# Fitting a minibinder to acyl carrier protein

How does a binder grip a surface where small greasy patches sit among charged side chains? This site on a bacterial acyl carrier protein poses that problem: two phenylalanines and several aliphatic residues are mixed with acidic groups and an arginine. Our binder is a 90-residue helical minibinder. All structures and binding outcomes here are computed, not measured.

Target sequence: MENRIKEIIVAILKESGNYKEDIKFEPSSHLRDDLGMDSFNLAELTVYVEEEFDIDIFEDGIVNTVSEIYAKLSK

Starting binder: QRSRKARLKDDFILLFSQELEDLARAIERGGDPAEIERARRNAESDMEQFLRKFMPEGPGALFRRFTDSDDPRVLLVNLVMALAELEALQ

Modelled complex:
């Protein structure tokens, strides 16, 4: 699950040209500030996660960190 | 069952609304001009990128409103109007 989330985020960043090979992917990483996702990247993330895990991670509000994504998926 | 395009639009609107609220609070507090400028540029870039991908032929007039102002209050109003127009396109 956690490795899959990283794969999805990396794929989105690569598609948009925002990917940096030295990104710090940790539970505390901020999606915008640390991983460099813009608002469109984040919208893509929610769509891909919903398609794969059948969970809308923004259903109860916007999440900002990797650990918040994990919390939504563990429910 | 929303389509992928409709889901992307709805999620962008949600995320961008939060971004505009943050910009509005920064302007209202009269905080660090550099922080306001960064928030302004981020919002401008996010809307521009979305419009280029979501509407490839693009509403040129809408895009130009973002790029024609150095006043963050004017830009904020323009971005709010742009978001409302985007929301109405459904």
């Amino acid at each position: 699950m956690e490795n899959r989330i990283k794969e999805i985020i990396v794929a989105i960043l690569k598609e948009s040209g925002n990917y940096k090979e030295d990104i710090k992917f940790e539970p505390s990483s901020h999606l915008r500030d640390d991983l460099g996702m813009d608002s469109f990247n984040l919208a893509e993330l929610t769509v891909y996660v919903e398609e794969e895990f059948d969970i809308d991670i923004f259903e109860d509000g916007i999440v900002n960190t990797v650990s918040e994504i994990y919390a939504k998926l563990s429910k | 069952q929303r389509s992928r395009k409709a889901r992307l639009k709805d999620d962008f609107i949600l995320l961008f609304s939060q971004e505009l609220e943050d910009l509005a609070r920064a302007i209202e507090r009269g905080g660090d001009p550099a922080e306001i400028e960064r928030a302004r540029r981020n919002a401008e870039s996010d809307m521009e990128q979305f419009l280029r991908k979501f509407m490839p032929e693009g509403p040129g007039a809408l895009f130009r409103r973002f790029t024609d102002s150095d006043d963050p209050r004017v830009l904020l109003v323009n971005l709010v109007m742009a978001l409302a127009e985007l929301e109405a396109l459904q």

Substitutions are always in the binder, and each trial is compared with the parent sequence, the best design up to that point.

## Trial 1

Q: What does R4→I + D11→E do in helix 1?

A: The pair is predicted to weaken binding. In the parent sequence, R4 forms a salt bridge with target E51, and D11 hydrogen-bonds to target T46. Isoleucine cannot make that bridge, but the variant has no reliable pose to confirm a cause.

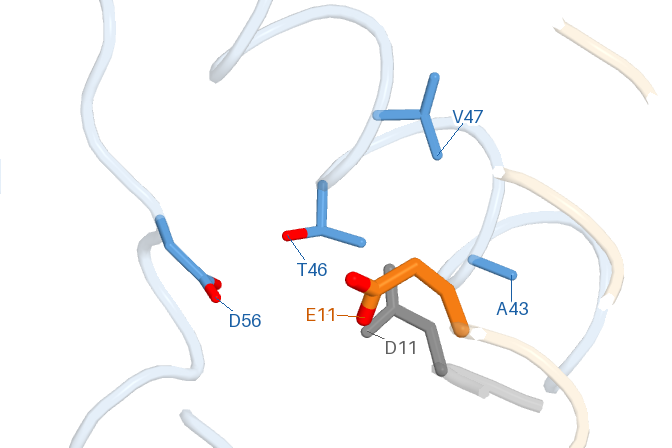
D11→E near target A43, T46, V47 and D56, with the old side chain gray, the new one orange and target residues blue. Throughout, dashed lines are the polar contacts of just the one model drawn; some don't hold up in repeat predictions, and the text doesn't count them.

## Trial 2

Q: How does D46→E + Q49→H fare in helix 2?

A: Predicted affinity increases, and both substitutions carry forward. E46 keeps its links to target R32 and S39. Where Q49 only grazed target D38, H49 hydrogen-bonds to it and lies against target F40. A polar ring plausibly suits both neighbors, though its contribution is not isolated.

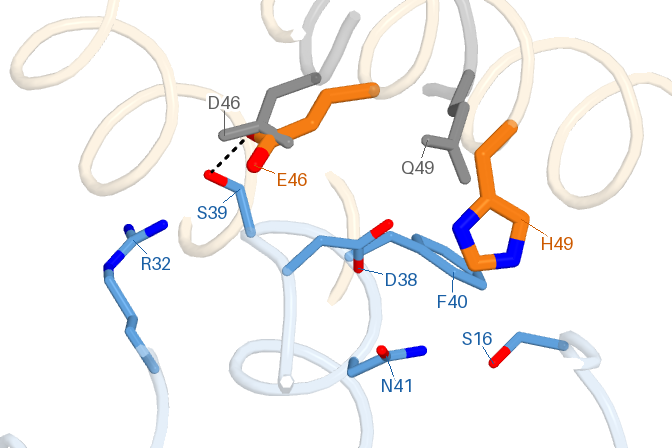
D46→E + Q49→H among target R32, D38, S39 and F40.

## Trial 3

Q: What follows from R7→E + K53→L?

A: Predicted affinity decreases. In helix 1, R7 pairs with target E50 and D56, whereas E7 faces them with a like charge. In helix 2, L53 keeps the lysine's contact with target F40. Repulsion is a likely cause, though binder E46 and H49 also lose polar links.

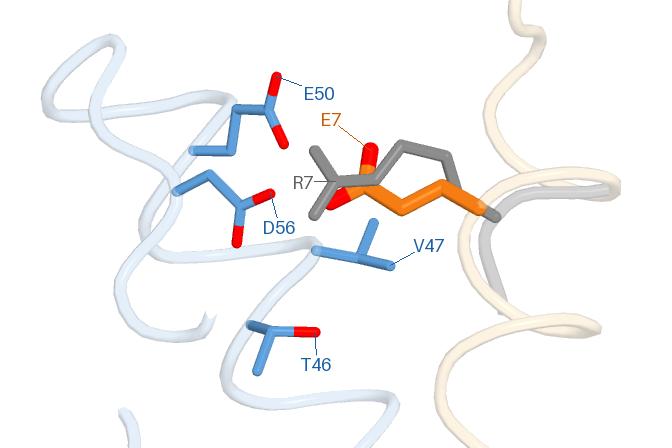
R7→E beside target E50 and D56.

## Trial 4

Q: Does M47→F in helix 2 matter?

A: It is predicted to strengthen binding and joins the parent sequence. Neither side chain touches the target consistently, although binder E46 gains a hydrogen bond to the backbone of target S39. The effect may be indirect, through the binder's own packing.

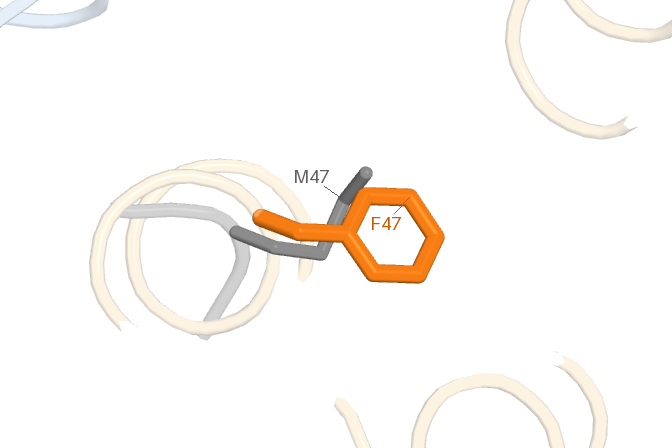
M47→F, with no target residue close enough to draw.

## Trial 5

Q: What about L8→V + F16→H + E19→W, all in helix 1?

A: Predicted affinity decreases sharply. Originally, L8 nestles among target F40, A43, E44 and V47, F16 brushes target S39, and E19 pairs with target R32. The variant cannot be placed with confidence, so the three effects remain tangled.

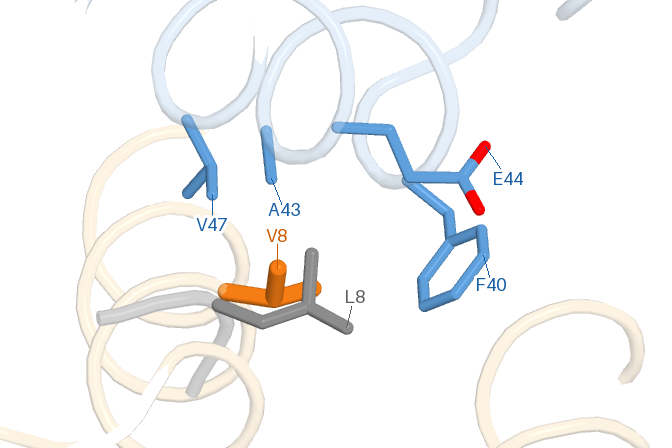
L8→V near target F40, A43, E44 and V47.

## Trial 6

Q: How does L8→I + F16→Q compare?

A: This is predicted to weaken binding greatly, and no trustworthy complex emerges. Isoleucine stays hydrophobic but branches closer to the backbone, while glutamine replaces an aromatic ring with a polar amide. Since F16 hardly reaches the target, any role it has may be structural.

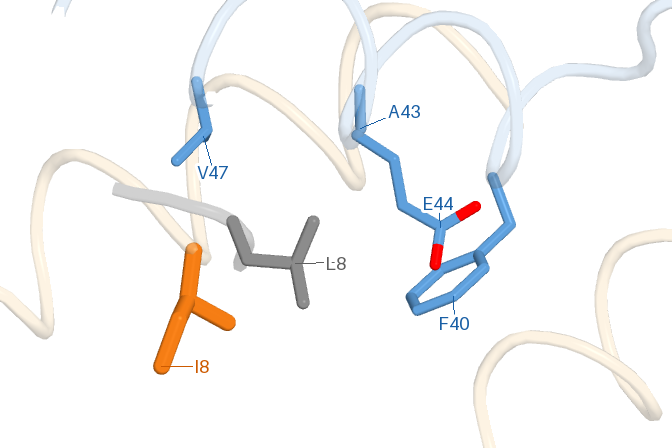
L8→I, laid onto the earlier design's pose, near target F40, A43, E44 and V47.

## Trial 7

Q: What comes of D11→K + E46→D?

A: Predicted affinity is essentially unchanged, so the parent sequence stays. K11 trades a hydrogen bond to target T46 for a salt bridge with target D56. The shorter D46 still pairs with target R32 but loses the backbone hydrogen bond to target S39. Gains and losses may cancel.

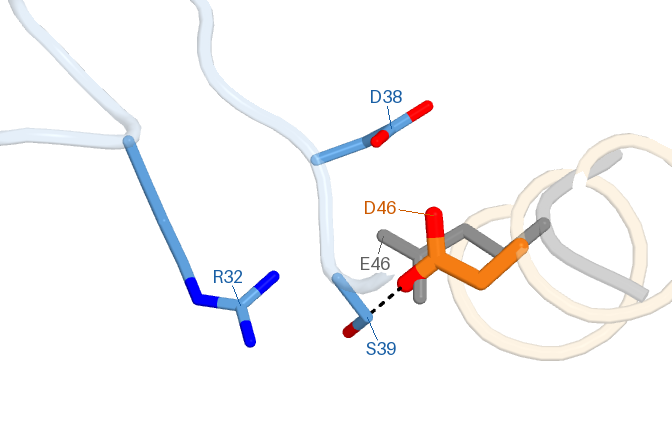
E46→D beside target R32, D38 and S39.

## Trial 8

Q: What happens with D11→E + L15→Q in helix 1?

A: Predicted binding holds about level, and neither is kept. E11 sits near the like-charged target D56. Q15 retains the leucine's contacts with target S39, L42 and F58, but not A43 or I62. Apparently position 15 can do without a large hydrophobe.

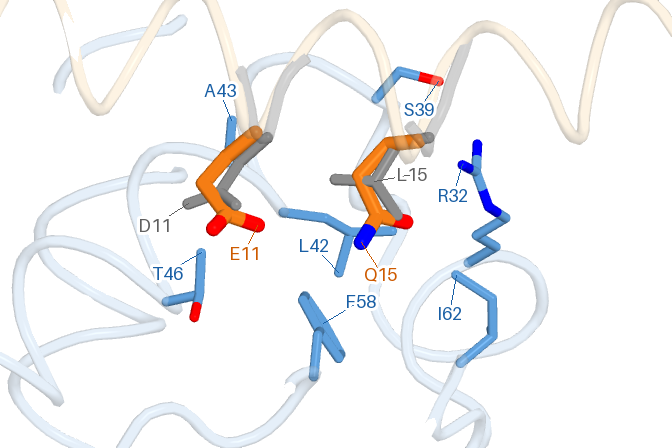
D11→E + L15→Q near target L42, A43, T46 and F58.

## Trial 9

Q: What does reversing a charge with E19→K do?

A: Predicted affinity barely moves, leaving the parent sequence in place. A salt bridge with target R32 becomes a pairing of positive charges. That bridge seems dispensable, perhaps because binder E46 also engages the arginine.

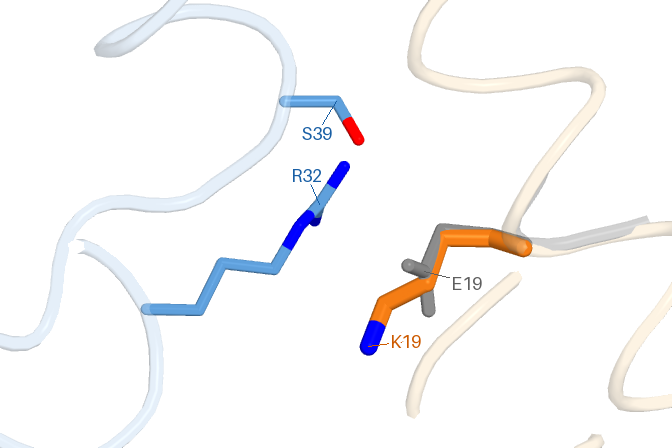
E19→K near target R32 and S39.

## Trial 10

Q: How does D11→K + L15→A turn out?

A: The combination is predicted to strengthen binding and is adopted. K11 again bridges to target D56. A15 gives up target A43, F58 and I62 but stays against S39 and L42. Meanwhile, binder L14 reaches target F58, and binder Q18 hydrogen-bonds to target R32. The small alanine may let its neighbors settle in, but it is not tested alone.

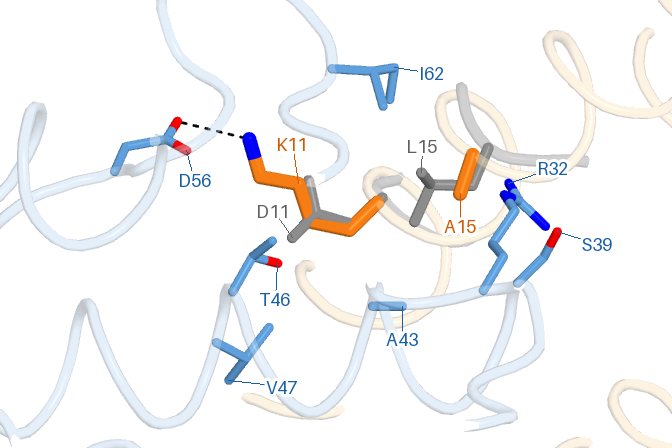
D11→K + L15→A near target R32, S39, A43 and D56.

## Trial 11

Q: What is the effect of Q18→H + K53→M?

A: Predicted affinity decreases steeply. In helix 1, Q18 hydrogen-bonds to target R32 and N64, while K53 rests on target F40 and pairs with target E15. Methionine has no charge, and histidine may not reproduce the amide's bonds. With the variant's placement uncertain, either could be responsible.

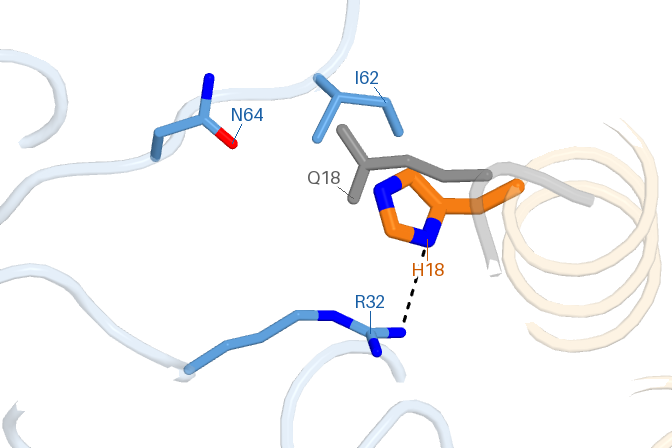
Q18→H near target R32, I62 and N64.

## Trial 12

Q: Where does E19→K + E46→D + F54→L lead?

A: Predicted affinity increases, and all three are retained. K19 gives up its bridge to target R32, while D46 keeps that partner and both hydrogen bonds to target S39. In helix 2, L54 touches target F40, which F54 did not steadily reach. The first two substitutions appeared in neutral trials, so leucine is a plausible contributor, though unproven.

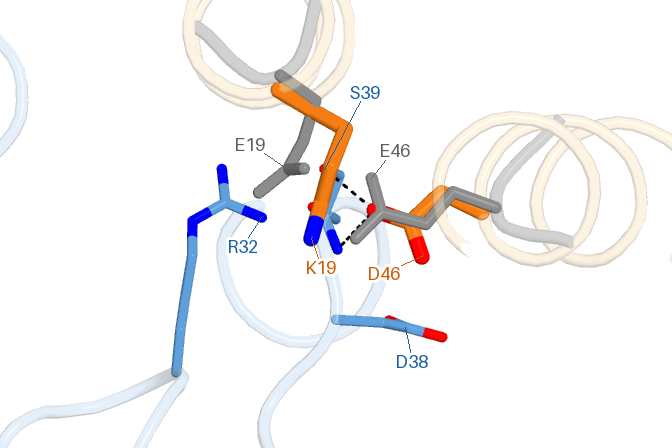
E19→K + E46→D around target R32, D38 and S39.

## Trial 13

Q: What do L14→I + P59→A change?

A: Together they are predicted to strengthen binding, and they enter the parent sequence. In helix 1, I14 meets target F58 just as leucine did. Position 59, in helix 3, has no lasting target contact either way. Binder R7 gains a salt bridge with target E50, but the contacts explain little else.

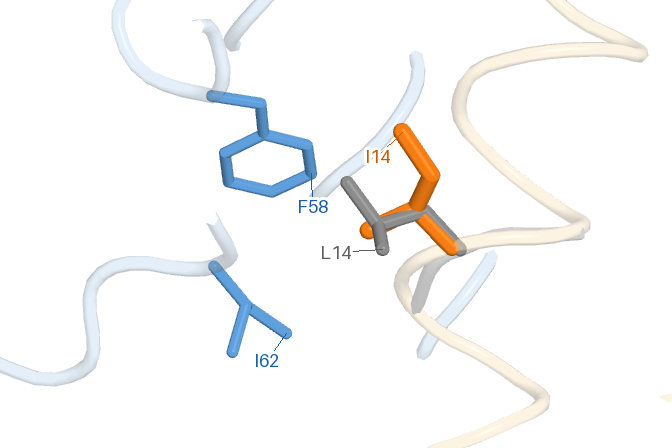
L14→I beside target F58 and I62.

## Trial 14

Q: What does L8→I do by itself?

A: Predicted affinity stays about the same, and leucine remains. I8 keeps target F40 and V47 but loses A43 and E44. This tolerance points to F16→Q, or the combination, as the problem in trial 6, although the parent sequence has since changed.

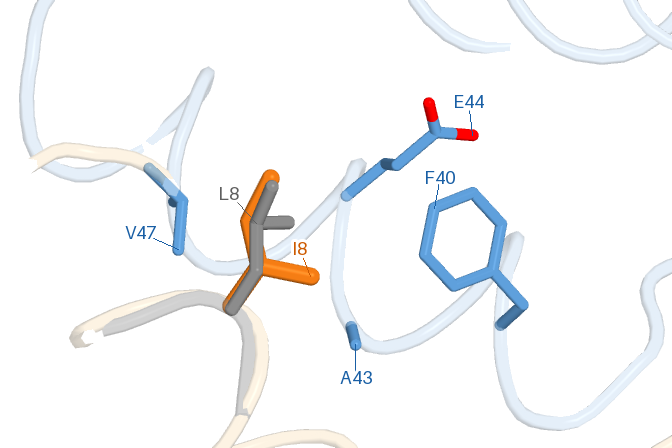
L8→I among target F40, A43, E44 and V47.

## Trial 15

Q: How about R2→P + F16→Q?

A: These are predicted to weaken binding. Position 2 lies in a loop, with no regular target contact before or after. Q16 adds a hydrogen bond to target S39, while binder L8 loses target F40. The ring may support the binder's shape, though proline could also contribute.

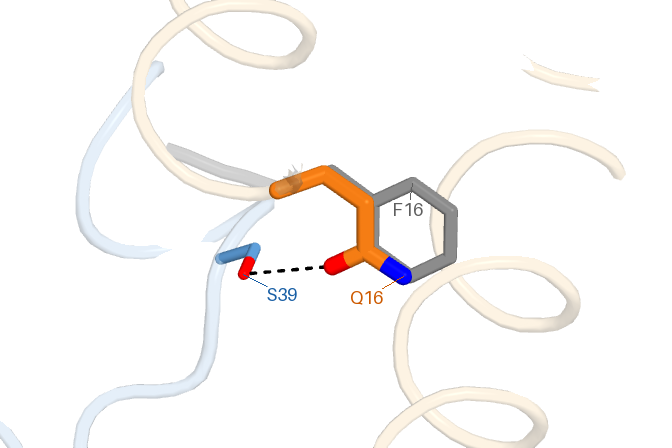
F16→Q next to target S39.

## Trial 16

Q: What results from K11→L + F16→Y?

A: Predicted affinity decreases by a large margin, with no dependable pose. Leucine cannot preserve the K11 salt bridge to target D56, and tyrosine adds a hydroxyl to the ring beside target S39. Either change could matter.

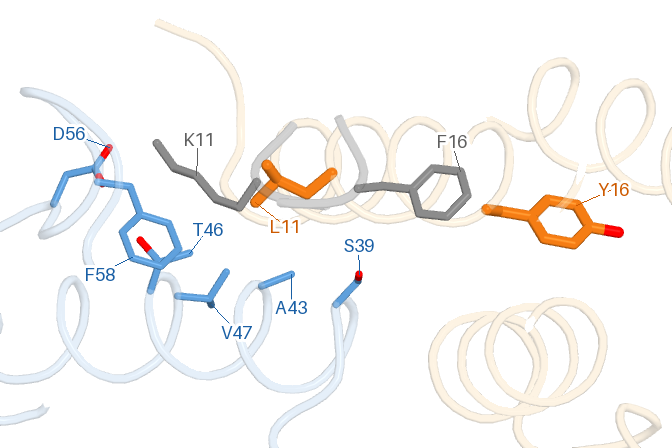
K11→L + F16→Y near target S39, A43, T46 and D56.

## What this target wants

The best design comes from trial 13. It has a confidently modelled interface and is predicted to bind far more strongly than the start.

Final binder: QRSRKARLKDKFIIAFSQKLEDLARAIERGGDPAEIERARRNAESDFEHFLRKLMPEGAGALFRRFTDSDDPRVLLVNLVMALAELEALQ

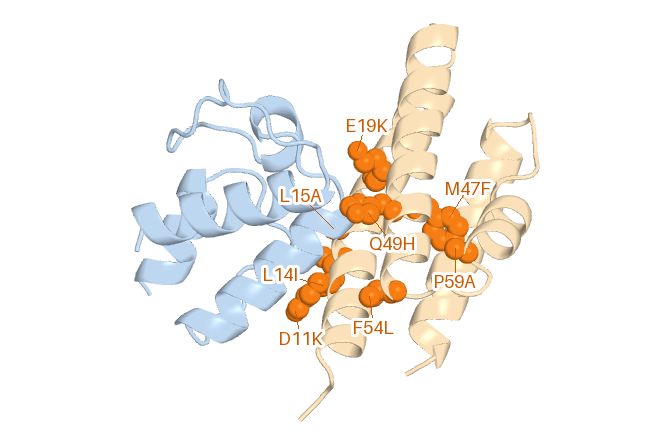
The final complex, with the target pale blue, the binder pale orange and side chains that differ from the start as orange spheres.

Along helix 1, the predictions favor positive R4, R7 and K11 facing target E51, E50 and D56. Hydrophobic L8, F12 and I14 cover the target's F40, V47 and F58. Position 15 can be as small as alanine, with the Q18 amide nearby linking target R32 and N64.

On helix 2, they favor an acid at position 46 for target R32 and S39, and H49 for target D38. Binder F50, K53 and L54 gather around target F40. Behind the interface, phenylalanine is preferred over methionine at binder position 47, while either charge is tolerated at 19.

The predictions argue against an acid at binder position 7, against removing the positive charge at 4, 11 or 53, and against replacing F16 or Q18. Each warning comes from combined substitutions, so it remains tentative. The most repeated concerns F16: every variant lacking it is predicted to bind more weakly.